Substitutions in a minibinder against an MmyB-like ligand-binding domain

The target was the MmyB-like transcription regulator ligand binding domain-containing protein from Actinoplanes.

Target sequence: MPFTSFPIPATLDRPEQEGVSTMERDRVGPLLVRLVERLSDHPAIVFSRSGEVLLRTRSAAVLLAEHRLTEVGVTPGSGLRRYQHTLLGELELHRHVLVDPDEHQVLLFFTTVPGSASDEKLRRLM

Starting minibinder: MRREVRRRLERILREIERDPIGNLLYIARYVRDELRRYATDEELEEAIREARRIVQRYLFGDEQ

No experiments were involved, and all structures and binding effects are computational predictions.

The first variant introduced I21Y into helix 2 of the starting binder, which had no reliably modeled position on the target. The calculations suggested looser binding. The variant could not be placed reliably either, so no contacts explained the difference.

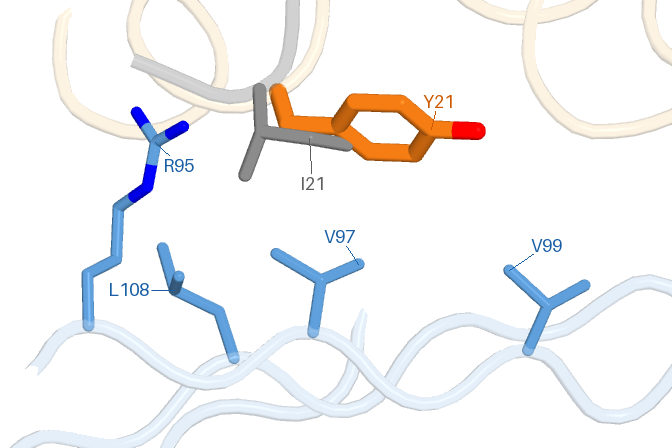
I21Y near target R95, V97, V99 and L108, with the old side chain gray, the new one orange and target residues blue. Here and below, any dashes link polar atoms that lie close in one sampled model; only those that persist from model to model count as bonds in the text.

L24Y/A28W/Q56W put aromatic rings into helices 2, 3 and 4, at positions with no established contacts. Our calculations indicated that this disfavored complex formation. The binding mode remained uncertain, and no single substitution could be blamed.

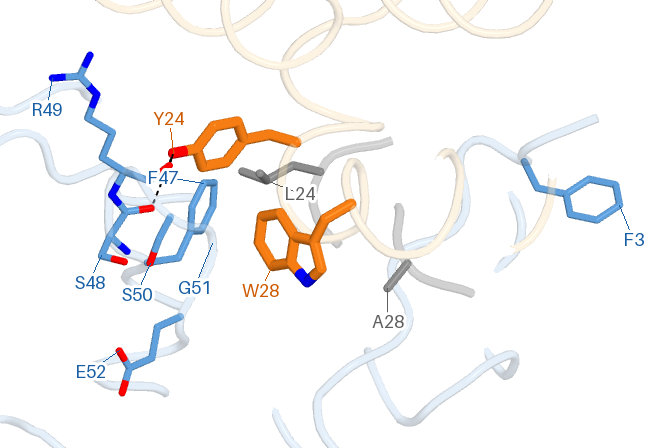
L24Y and A28W near target F3, F47 and R49.

Q56Y alone replaced the helix 4 glutamine, whose partners were still undefined. It was predicted to enhance affinity and was carried forward. A well-defined complex emerged, with Y56 lying against target S48, R49 and V106 and hydrogen-bonding to the S48 backbone. Tyrosine probably helped by combining a broad packing surface with a polar tip.

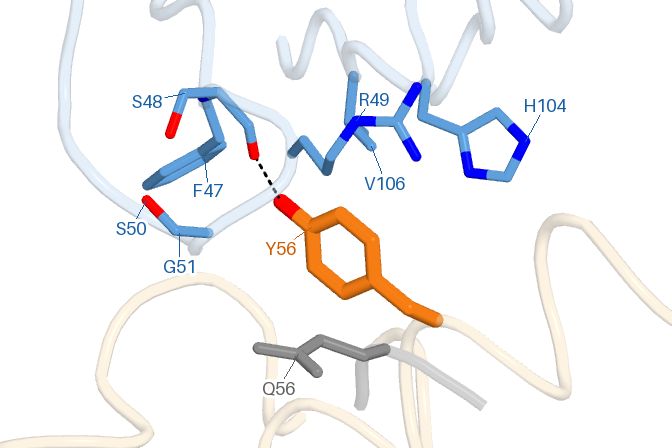
Q56Y with target S48, R49 and V106.

F60W enlarged a helix 4 residue that rested on target V99, P101, H104, Q105 and V106. It was expected to leave a much weaker binder. The defined binding mode was lost, perhaps because the indole was too large for this site.

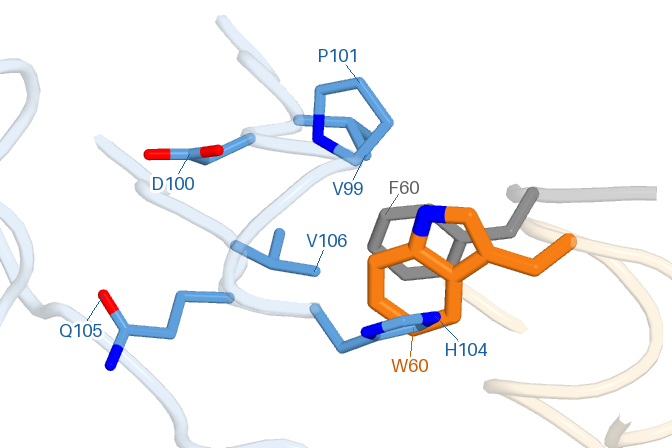
F60W with target V99, P101, H104 and V106.

L25D altered a binder loop residue in contact with target L64 and L108. Predicted binding deteriorated sharply, and the binder could no longer be placed with confidence. A carboxylate between two leucines would probably shed water without finding a compensating partner.

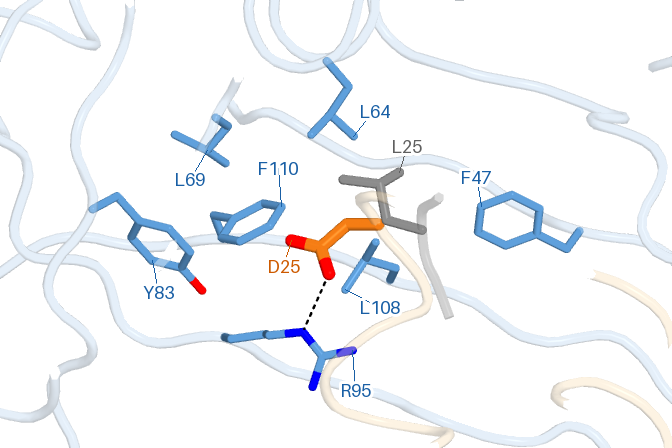
L25D with target F47, L64, L108 and F110.

L24P replaced the helix 2 leucine that lay against target F47. The models suggested far looser binding and gave no dependable complex. Proline lacks an amide hydrogen and may have distorted the helix while also withdrawing nonpolar surface.

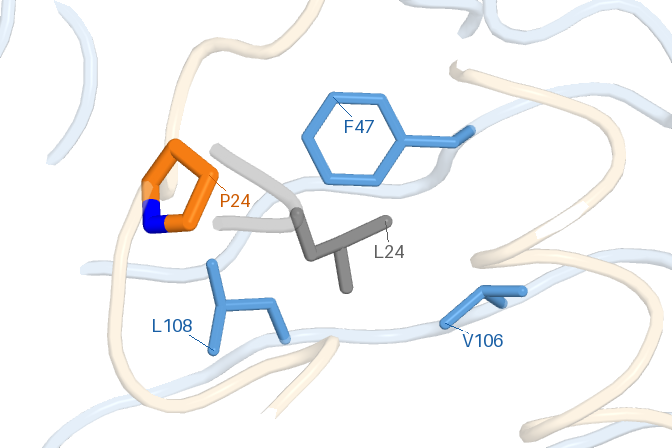
L24P, superimposed on the earlier design's pose, with target F47, V106 and L108.

L59Y changed a helix 4 residue touching target V99 and V106. Our calculations indicated that it strongly disfavored association. No reliable arrangement remained, possibly because the hydroxyl was poorly accommodated among the valines.

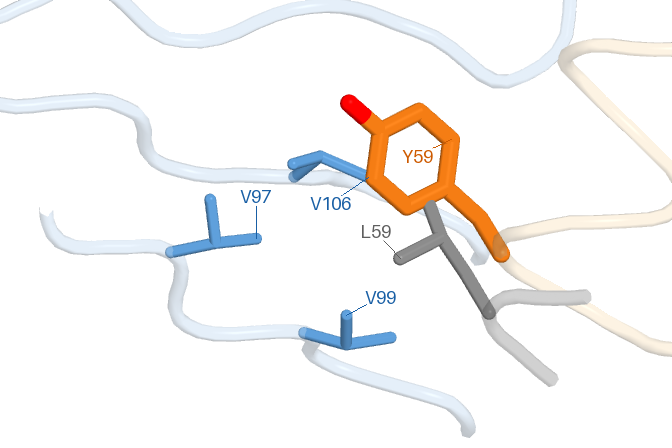
L59Y with target V97, V99 and V106.

L25F offered an aromatic ring in place of the leucine touching target L64 and L108. The predicted effect was a large loss of affinity. The binder's placement became uncertain, suggesting that this site required a particular shape as well as hydrophobicity.

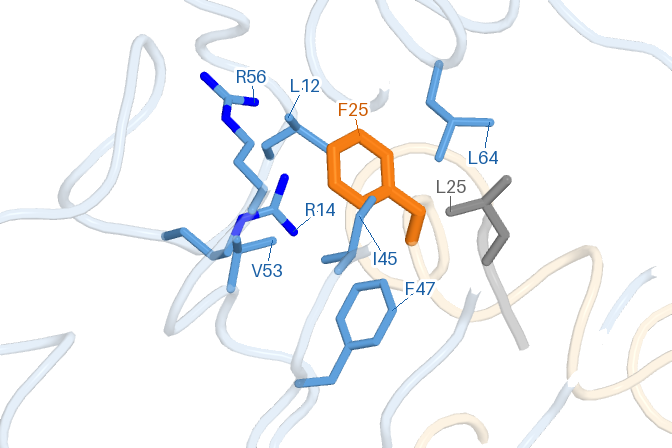
L25F with target I45, F47 and L64.

L25V/Y26I/L59K changed three contact residues. L25 had touched target L64 and L108, and L59 target V99 and V106, while Y26 had met target R68 and L69 and hydrogen-bonded to the L69 backbone. A much weaker binder was predicted, with no settled binding mode. Shortening residue 25, removing the hydroxyl at 26 and placing a charge among valines could each have contributed.

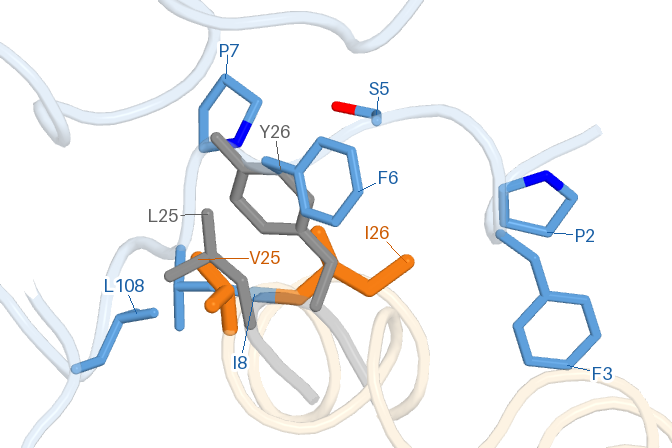
Y26I and L25V with target F3, F6 and L108.

I21V/R37P/Y56Q shortened the isoleucine on target R95 and V97, replaced a loop arginine without lasting contacts, and removed the tyrosine on target S48, R49 and V106. Computed binding fell below that of the best design so far. V21 kept its partners and P37 gained none, but Q56 touched only R49. The binder shifted, gaining a salt bridge from its D19 to target R95 but losing some L59 and F60 packing. Loss of the tyrosine was a plausible cause, although it was not isolated.

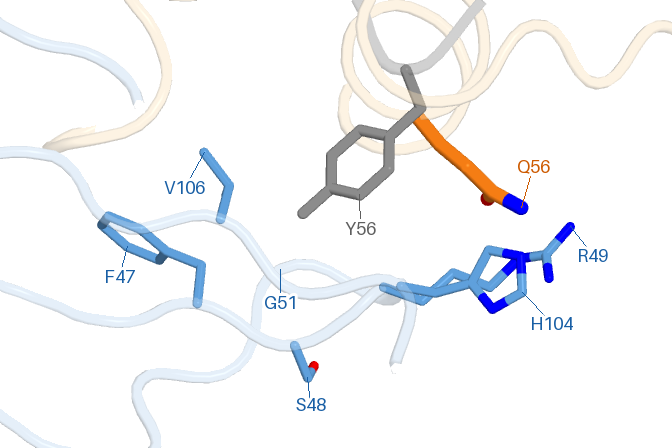
Y56Q with target S48, R49 and V106.

L25I exchanged the leucine on target L64 and L108 for its isomer. The modeled complex suggested tighter binding, and the substitution was retained. I25 kept both partners and also reached target F110. Binder Y26 gained target L64, although L59 lost target V99. Isoleucine's branching apparently fitted this hydrophobic patch better, without added bulk or charge.

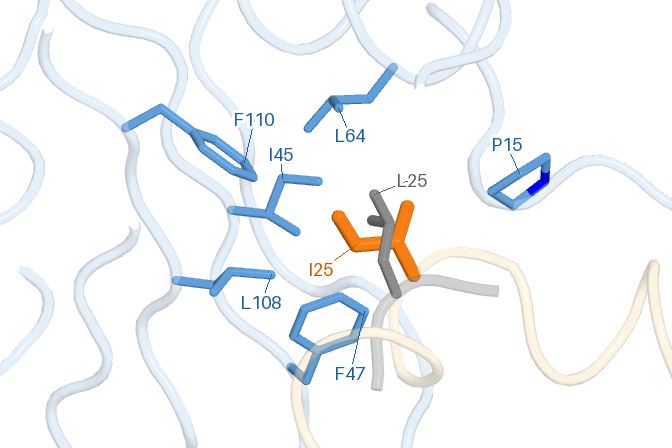
L25I with target L64, L108 and F110.

L24M lengthened the side chain resting on target F47. Our calculations indicated less favorable complex formation. M24 additionally reached target V106, but the binder shifted. Its Y56 traded the hydrogen bond to target S48 for one to H104, and I25 lost target F110. These losses may have outweighed the gains.

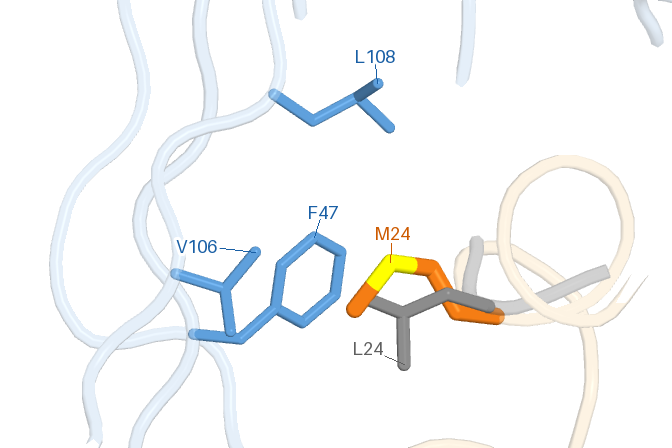
L24M with target F47, V106 and L108.

A28L enlarged a helix 3 alanine that made no persistent target contact. It was predicted to reduce affinity greatly, and no well-defined complex formed. Contacts did not explain this, though leucine may have crowded the interface or the binder's own fold.

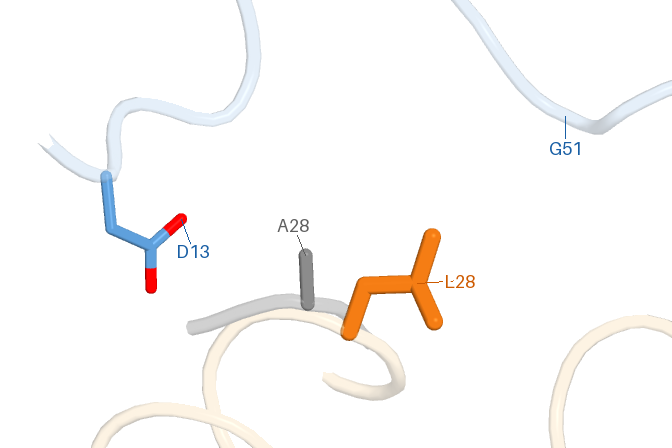
A28L, superimposed on the earlier design's pose, with target D13 and G51.

L24M/R29Y/L59F replaced the leucines on target F47 and V106, together with a helix 3 arginine close to the like-charged target R68. A much stronger binder was predicted, and all three substitutions were carried forward. M24 touched target F47 and V106, Y29 met H67, and F59 covered V97, V99 and V106. The binder shifted, bringing its Y26 and Y30 onto target H67 and taking Y56 away from target S48 and G51. Relief of repulsion and fuller coverage of the valines were both plausible causes. Since L24M alone had been unfavorable, the gain probably came from the other substitutions or from the combination.

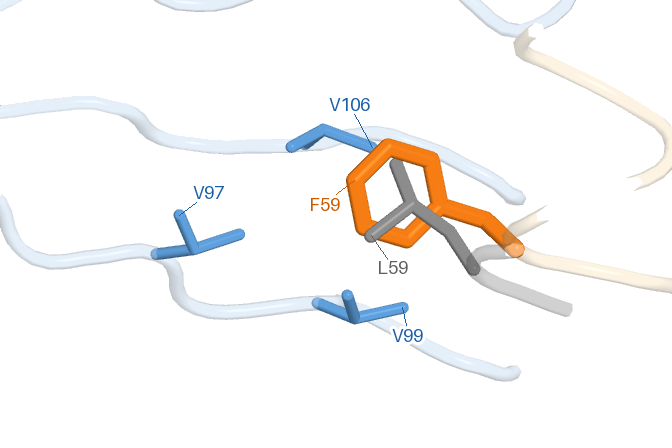
L59F with target V97, V99 and V106.

M24I put a β-branched residue in place of the methionine spanning target F47 and V106. Predicted binding deteriorated markedly against the best design so far. I24 touched only F47, and binder R52 lost target E52 and its hydrogen bond to the G51 backbone. Leucine had been tolerated earlier without reaching V106, so branching near the backbone may have mattered more than reach.

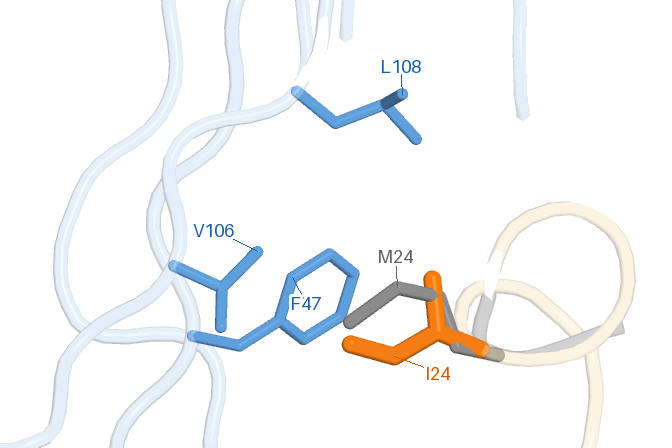
M24I with target F47, V106 and L108.

Y26S removed a ring that lay against target L64 and H67, from a residue hydrogen-bonded to the target backbone at L64, R68 and L69. The modeled complex suggested far looser binding. S26 contacted only target E66, bonding to its backbone. Serine evidently could not replace tyrosine's reach and packing despite keeping a hydroxyl.

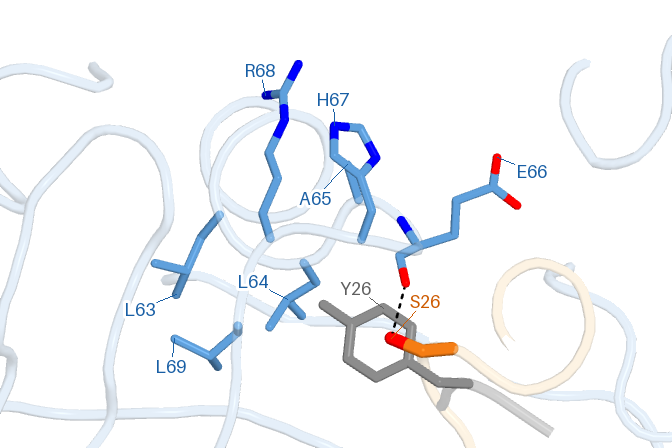
Y26S with target L64, E66, H67, R68 and L69.

R52S/F59V/F60L shrank three helix 4 residues. R52 had lain along target S50, G51 and E52, while the phenylalanines together covered target V97, V99, H104 and V106. Our calculations indicated that association was strongly disfavored, and the binder lost its defined position. The combined loss of packing was the likely cause, but individual contributions were unresolved.

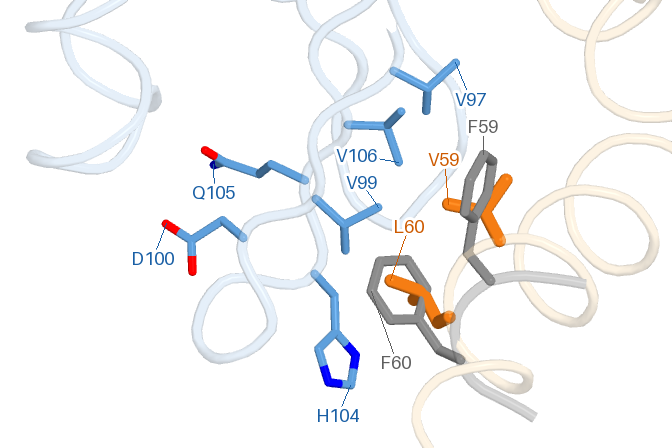
F60L and F59V, superimposed on the earlier design's pose, with target V97, V99, H104 and V106.

R52K conserved the charge of the arginine that followed target S50 to E52 and hydrogen-bonded to the G51 backbone. It was predicted to reduce affinity. K52 touched only G51 and made no such bond, suggesting that the flat guanidinium group supplied more than charge.

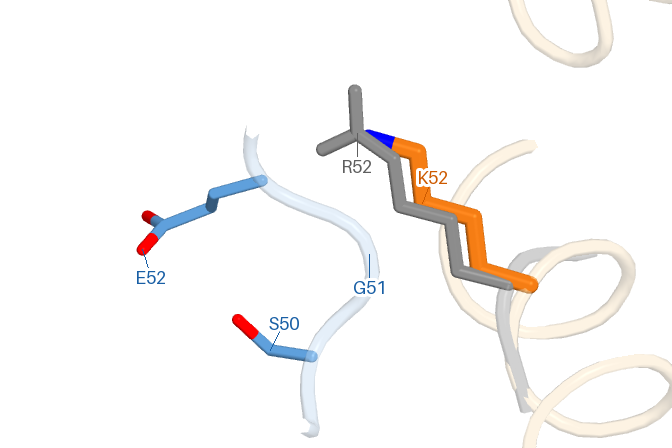
R52K with target S50, G51 and E52.

Y29F removed the hydroxyl from a ring resting on target H67. About equally good binding was expected, and the substitution was not adopted. F29 kept the same contact, so the hydroxyl appeared dispensable.

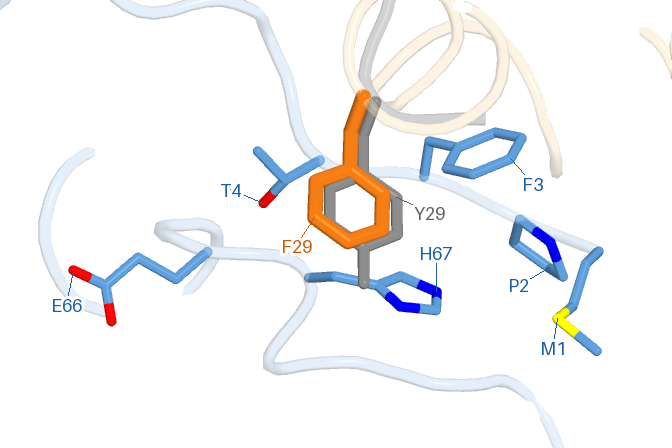
Y29F with target F3, E66 and H67.

The best design overall carried L24M/L25I/R29Y/Q56Y/L59F. It had a confidently modeled interface and was predicted to bind far better than the starting binder.

Final sequence: MRREVRRRLERILREIERDPIGNMIYIAYYVRDELRRYATDEELEEAIREARRIVYRYFFGDEQ

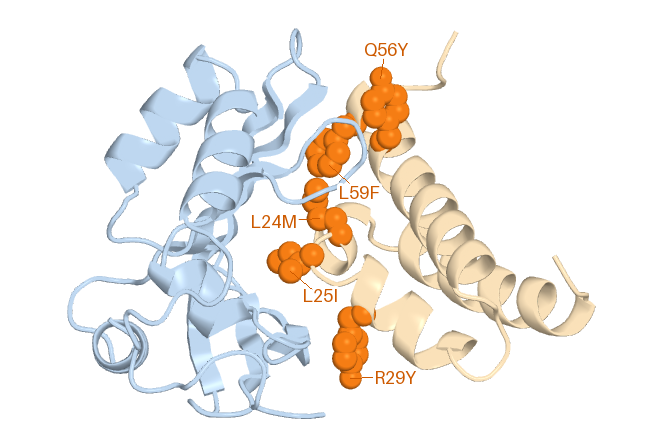
The final complex, with the target pale blue, the binder pale orange and side chains that differ from the start shown as orange spheres.

The predictions favored closely fitted nonpolar side chains over the target's hydrophobic surface. These were isoleucine at binder position 25 against target L64, L108 and F110, and phenylalanines at 59 and 60 over the strand valines. Methionine at 24 suited target F47 and V106, though only alongside the substitutions at 29 and 59, and binder I21 covered target R95 and V97. At the target's loops, the predictions favored side chains that both packed and hydrogen-bonded: binder Y26 around L64 to L69, R52 at G51, and Y56 by R49 and H104. Either tyrosine or phenylalanine served at position 29, against target H67.

The calculations argued against aspartate or phenylalanine at binder position 25, proline or isoleucine at 24, leucine at 28, tyrosine at 59 and tryptophan at 60. They also disfavored serine at 26 and lysine at 52, which kept the hydroxyl or the charge but lost the shape that appeared to deliver it to the target.